The binder covers a patch of β-strands and adjoining loops on the iron donor protein CyaY, from a Rickettsiales endosymbiont of Stachyamoeba lipophora. The patch mixes aromatic and aliphatic side chains with polar and acidic ones, and the 64-residue helical minibinder lays its third helix across it. All structures and binding changes described here are computed, not measured.

Target: MQMNVIAKAKEEIEVLFDLIDAYDEYEVDLTQGILYIETDFGSYVINVHEVMQELWVSSPKTGAHHFKFDIIQQQWITAKNKELRELFTTELNIKF

Starting binder: NISPAEEEEFRRFFSGMSEEELREVLGKVGNLMEDPDGEDFELDEMIYDILLQVRAEKWRERRR

Predicted complex (target, then binder):
């Protein structure tokens, strides 16, 4: 069965939205497939780069991150081996 | 490769755009990024990241 990476990316954005929306200290907005997160230290944006089939994140703390889907690990990972959910766990102090 | 001064000029330029214009430009830049080994890929990559940053900042401003 062929993997649909774009569908996986959109699913991950929905997971992030639902999880982070539950925390009172953050405000989230998901509009036209782009997730925005307001924090007291700045705003995040998470976007699906459809041509590259990646999740692109702008963090006010750590800057730009470009995640590729690792089929074996079923994780979104940067070239520096940083994992997407660990990024948000660390920077927002949330639990998946 | 762009300098910090050039990056700031891009950021200032995009900050003057409407949300609709930013959405359109982000889509166009993204469509140019078909070949990671392409001559302009690194520039397009930096521009895409700048566009995301500007969209986040403008979204934040609308909430204040």
């Amino acid at each position: 069965m062929q993997m649909n990476v774009i569908a996986k990316a959109k699913e991950e954005i929905e997971v992030l939205f639902d999880l982070i929306d539950a925390y009172d200290e953050y405000e989230v907005d998901l509009t036209q497939g782009i997730l925005y997160i307001e924090t007291d230290f700045g705003s995040y944006v998470i976007n699906v780069h459809e041509v590259m089939q990646e999740l692109w994140v702008s963090s006010p703390k750590t800057g730009a991150h470009h995640f590729k889907f690792d089929i074996i690990q079923q994780q979104w990972i940067t070239a520096k081996n940083k994992e997407l959910r660990e990024l948000f766990t660390t920077e927002l102090n949330i639990k998946f | 490769n762009i300098s910090p001064a050039e990056e700031e000029e891009f950021r200032r330029f995009f900050s003057g755009m409407s949300e609709e214009e930013l959405r359109e430009v982000l889509g166009k830049v993204g469509n140019l990024m078909e070949d990671p080994d392409g001559e302009d890929f690194e520039l397009d990559e930096m521009i895409y990241d700048i566009l995301l940053q500007v969209r986040a900042e403008k979204w934040r401003e609308r909430r204040r």

Each mutant is built on the incumbent, the best design so far, and compared with it.

The first mutant changes binder Trp59 to His. The tryptophan hydrogen-bonds to target Asp29 and lies against Tyr36, Ile37, Glu38 and Ser43. Predicted binding is far weaker. Histidine keeps Asp29 and Tyr36 but misses the rest, so its small ring may cover too little surface.

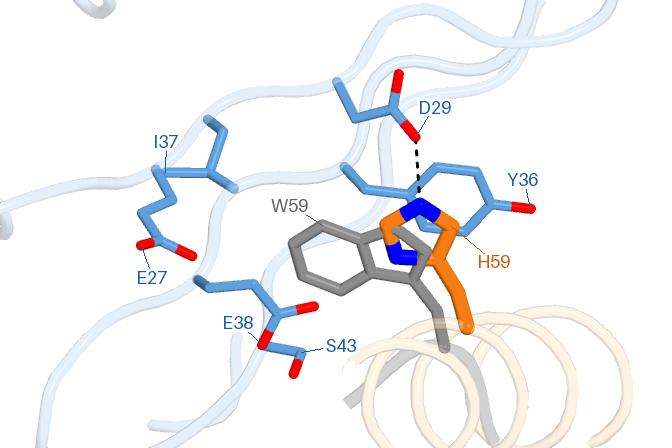
Trp59 to His near target Asp29, Tyr36 and Glu38, with the old side chain gray, the new one orange and target residues blue. The close-ups each come from a single predicted structure, whose polar contacts are dashed; a bond that most other predictions lack is treated as absent in the text.

Next, Glu45 to Ile comes with Leu52 to Phe. Glu45 touches target Trp56 and hydrogen-bonds to His66, while Leu52 rests on target Val45, Asn47 and Trp56. The mutant is predicted to bind far more weakly, and cannot be placed reliably on the target. The missing hydrogen bond or the bulkier ring could be responsible.

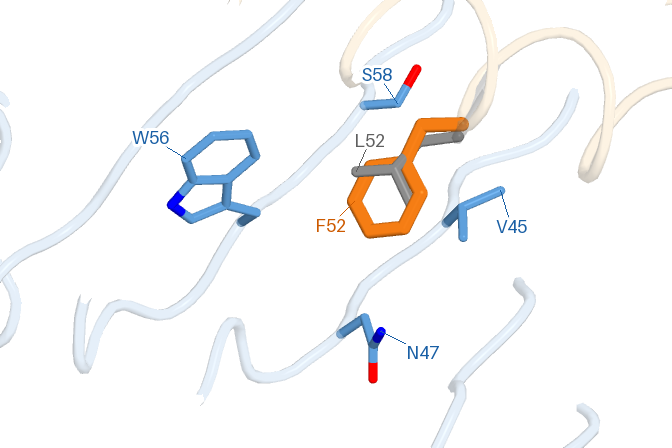
Leu52 to Phe beside target Val45, Asn47 and Trp56.

Leu52 to Ser, on its own, alters that same contact with target Val45, Asn47 and Trp56. Predicted binding falls sharply, with no dependable bound structure. A small polar side chain probably leaves this largely hydrophobic spot unfilled.

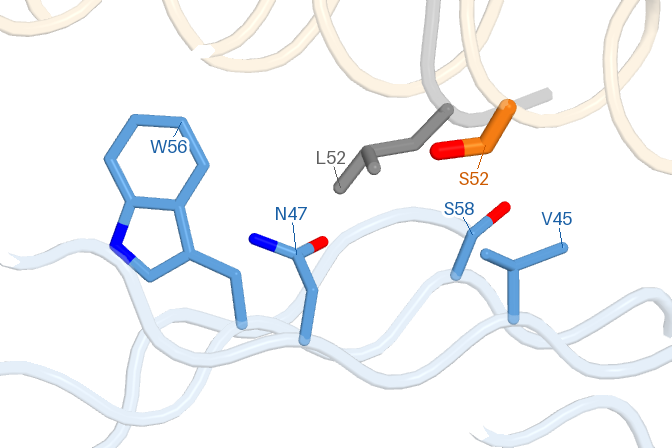
Leu52 to Ser, with target Val45, Asn47 and Trp56.

Leu52 to Ile is paired with Arg63 to Lys, which replaces a salt-bridge partner of target Glu27. Much weaker binding is predicted, and the placement is uncertain. Isoleucine branches close to the backbone and suits helices less well, so leucine's shape may matter, though the lysine could also be at fault.

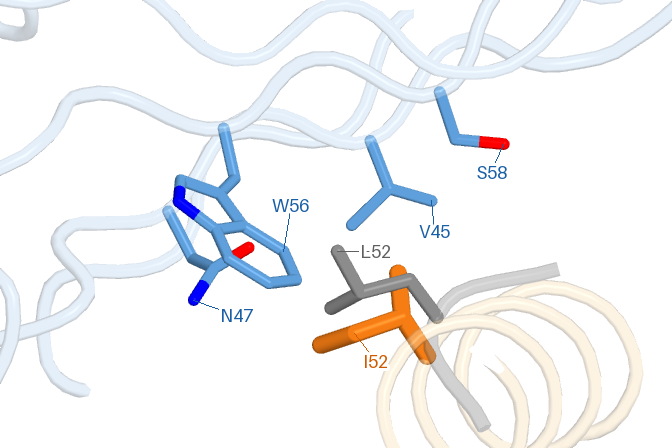
Leu52 to Ile among target Val45, Asn47 and Trp56.

The following mutant carries Glu34 to Asp and Arg60 to Lys. Glu34, in a binder loop, touches target Val51; Arg60 forms a salt bridge with target Glu38 and hydrogen-bonds to Ser43 and the Thr39 backbone. The pair is predicted to bind more weakly. Lysine retains the salt bridge without those hydrogen bonds, and the shorter aspartate hardly reaches Val51. Either change might account for the drop.

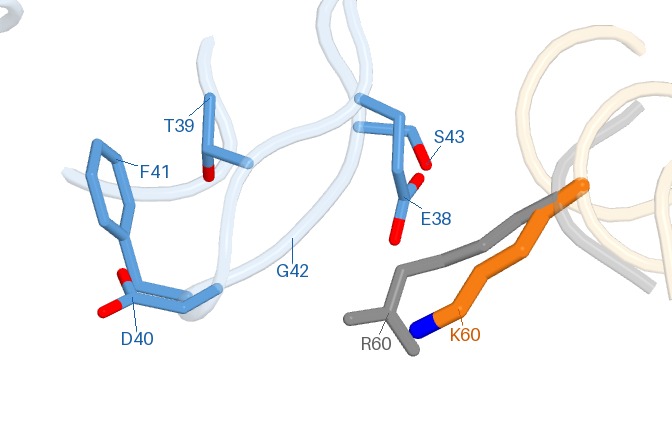
Arg60 to Lys near target Glu38, Thr39 and Ser43.

Glu19 to Leu and Phe41 to Ala come together. Binder Glu19 only grazes target Tyr36, whereas binder Phe41 leans on target Met52. The prediction is for far weaker binding, without a trustworthy arrangement of the complex. Alanine removes a hydrophobic ring, but its effect cannot be separated from the leucine's.

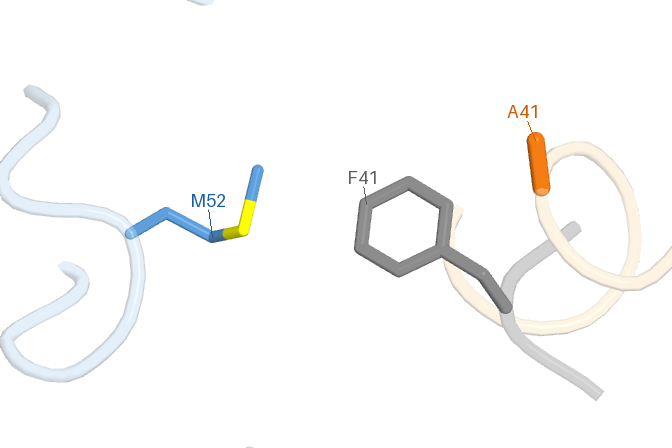
Binder Phe41 to Ala opposite target Met52.

Trp59 to Leu replaces the ring that spans target Asp29, Tyr36 and Glu38. This mutant is predicted to bind much more weakly and finds no well-defined position. Leucine offers neither a flat face nor a hydrogen-bond donor, which likely matters here.

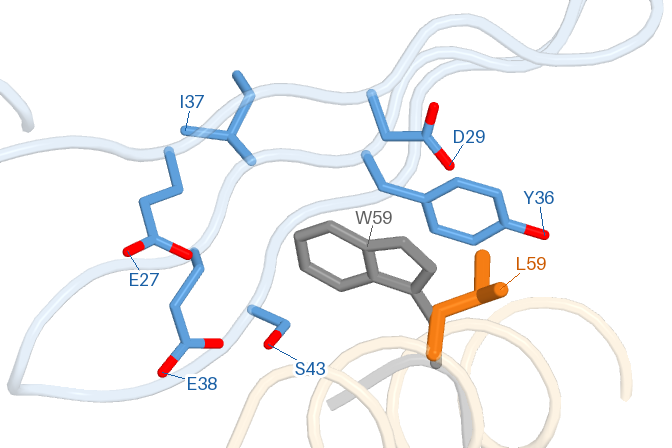
Trp59 to Leu, laid onto the earlier design's pose, near target Asp29, Tyr36 and Glu38.

Phe41 to Leu alters the contact with target Met52, alongside Arg55 to Glu, where the arginine brushes target Ile34 and Tyr36. Modelled binding weakens greatly. Glu55 gains a hydrogen bond to Tyr36, but Leu41 has no lasting target contact and binder Glu45 loses target His66. Those losses, or added negative charge near an acidic surface, may outweigh the new bond.

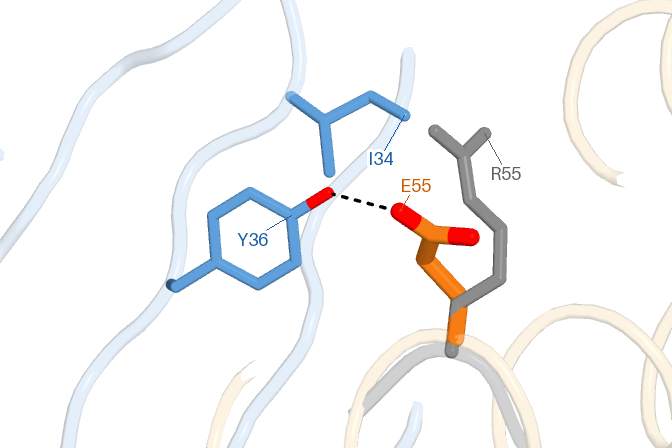
Arg55 to Glu beside target Ile34 and Tyr36.

Glu45 to Leu and Tyr48 to Phe change neighbors on the third helix. Both original residues touch target Trp56; Glu45 hydrogen-bonds to His66 and Tyr48 to Asn47. The mutant is predicted to bind far more weakly, with no reliable docking. Neither new side chain can make those bonds, suggesting that hydrophobic contact alone is insufficient here.

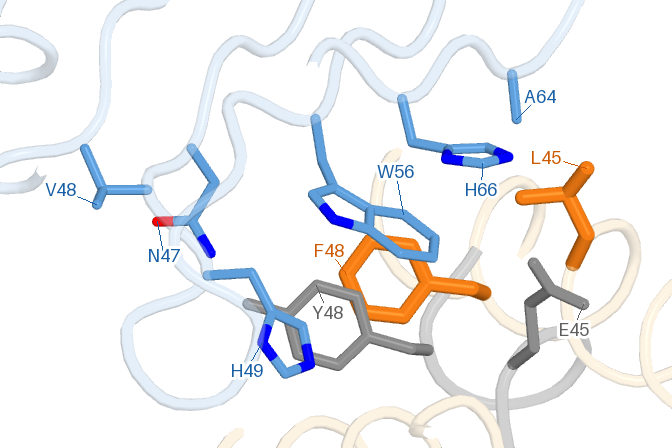
Tyr48 to Phe and Glu45 to Leu around target Asn47, His49, Trp56 and His66.

Glu19 to Arg reverses a second-helix charge that only skims target Tyr36. Predicted binding is much weaker. The arginine makes no persistent target contact, so the contacts do not explain the loss. Glutamate may instead help stabilize the binder's own fold.

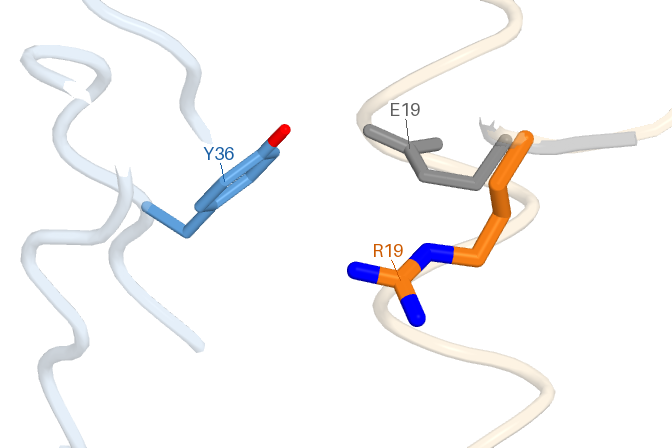
Glu19 to Arg, with target Tyr36.

Arg60 to Ser shortens the side chain that reaches target Glu38, Thr39, Gly42 and Ser43. The mutant is predicted to bind more tightly and becomes the incumbent. Serine hydrogen-bonds to both Glu38 and Ser43, so a salt bridge from this position is evidently dispensable. A compact donor may lose less freedom on binding than a long, flexible one.

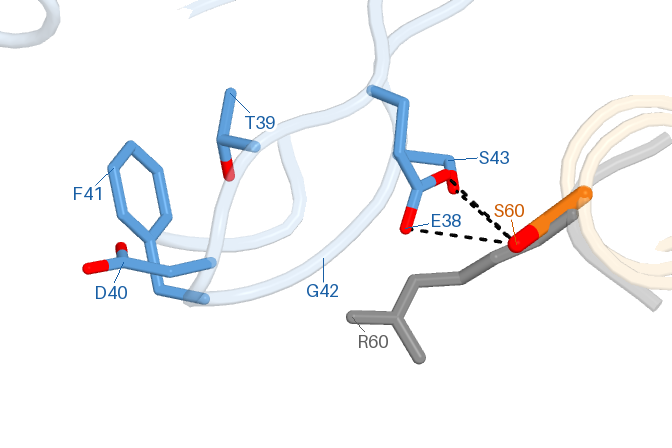
Arg60 to Ser near target Glu38 and Ser43.

With Ser60 in place, Arg11 to Lys joins Arg55 to Met. Arg11 has no regular target contact, and Arg55 lies at the margin of target Ile34 and Tyr36. Tighter binding is predicted, and both substitutions are carried forward. Lys11 stays off the interface and Met55 remains peripheral, but binder Arg23 now hydrogen-bonds to target Gln32 and touches Ile34, while Leu52 loses Asn47. Methionine may suit its nonpolar neighbors better, although neither substitution is tested alone.

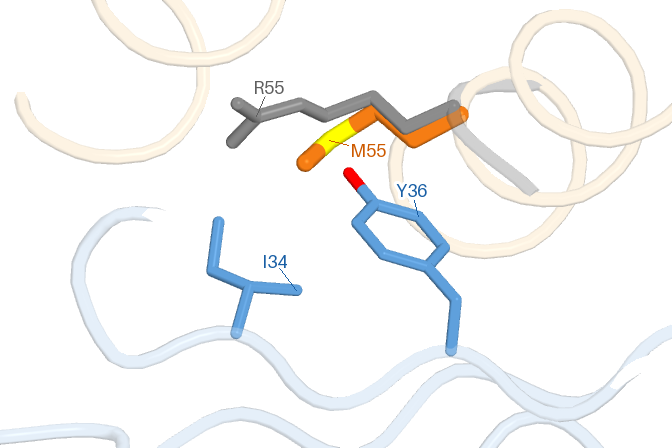
Arg55 to Met next to target Ile34 and Tyr36.

Asn31 to Glu and Ser60 to His follow. Asn31 grazes target Val51, and Ser60 bonds to target Glu38 and Ser43. Predicted binding is essentially unchanged, so the incumbent stays. Glu31 remains marginal. His60 bonds to Glu38 and touches Gly42, while binder Trp59 loses its hydrogen bond to Asp29; the gains and losses may cancel.

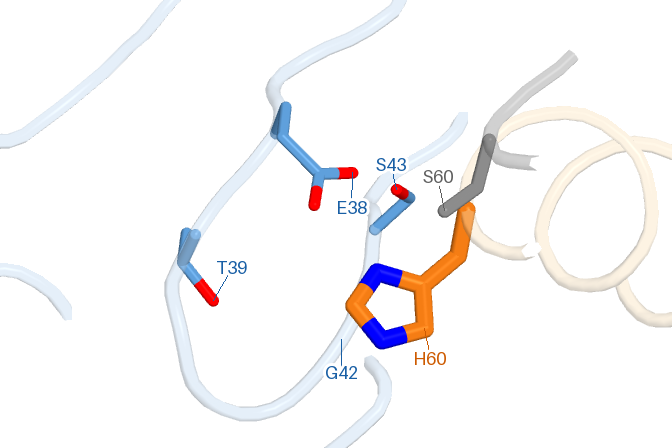
Ser60 to His beside target Glu38, Gly42 and Ser43.

Another mutant combines Asn31 to Ile, at the fringe of target Val51, with Met33 to His. Met33 reaches from a binder loop onto target His49, Met52 and Trp56. This design is predicted to bind more weakly. Ile31 still only brushes Val51, and His33 makes no sustained contact. Losing methionine's flexible hydrophobic reach is the likelier cause, though it is not isolated.

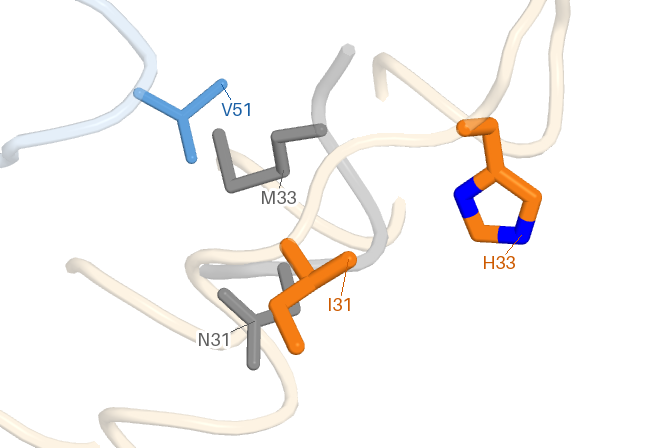
Met33 to His and Asn31 to Ile near target Val51, with the old binder laid onto the new pose.

Trp59 to Tyr and Ser60 to His change the adjacent residues facing target Asp29, Tyr36, Glu38 and Ser43. The mutant is predicted to bind about as tightly as the incumbent, which is kept. His60 again engages Glu38 and Gly42, and Tyr59 holds Asp29 and Tyr36. His59 had those same partners and fared far worse, so contacts alone do not explain the difference. Tyrosine's larger ring or the changed surroundings may help.

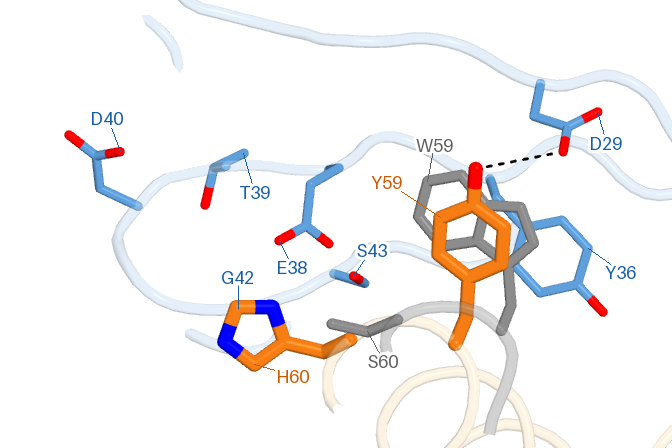
Trp59 to Tyr and Ser60 to His near target Asp29, Tyr36, Glu38 and Gly42.

Glu6 to Asp and Glu20 to Gln affect the first and second helices, where neither residue keeps contact with the target. Predicted binding hardly moves, and the incumbent stands. The new side chains also stay off the interface, which probably explains why they are tolerated.

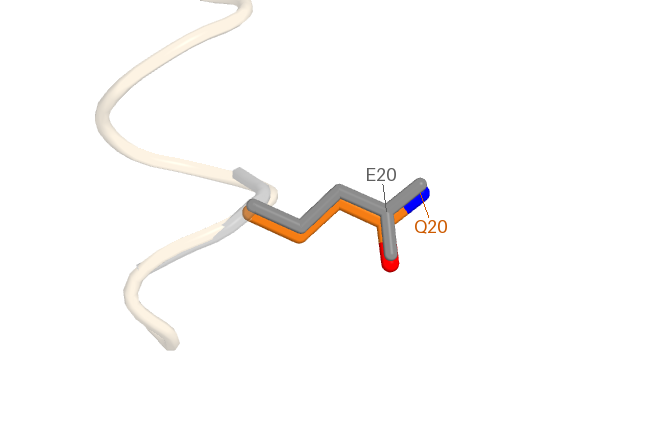
Glu20 to Gln, with no target residue close enough to be drawn.

The best design overall carries Arg11 to Lys, Arg55 to Met and Arg60 to Ser. Its interface is modelled with confidence, and it is predicted to bind far more tightly than the starting binder.

Final binder: NISPAEEEEFKRFFSGMSEEELREVLGKVGNLMEDPDGEDFELDEMIYDILLQVMAEKWSERRR

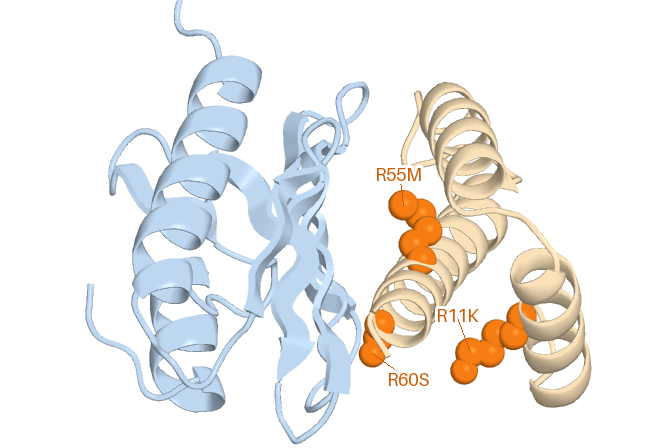
The final complex, with the target pale blue, the binder pale orange and side chains that differ from the start as orange spheres.

The predictions favor a third helix that combines hydrophobic fit with well-placed hydrogen bonds. Binder position 52 does best as leucine, against target Val45 and Trp56. Position 59 wants a large aromatic that can bond to target Asp29: tryptophan, or tyrosine when accompanied by His60. Position 60 favors a compact polar partner for target Glu38, with serine preferred to arginine and histidine apparently tolerated.

Evidence from paired substitutions supports keeping binder Glu45 and Tyr48 for target His66 and Asn47, Met33 and Phe41 for target Met52, and methionine at 55. Binder Asp49 also bonds to His66, and Arg63 pairs with target Glu27 and Glu38, though neither is tested alone.

The predictions argue against serine at 52, histidine or leucine at 59, and removing the hydrogen-bonding groups at 45 and 48 together. They also disfavor arginine in place of Glu19, a residue that can matter even though it scarcely meets the target.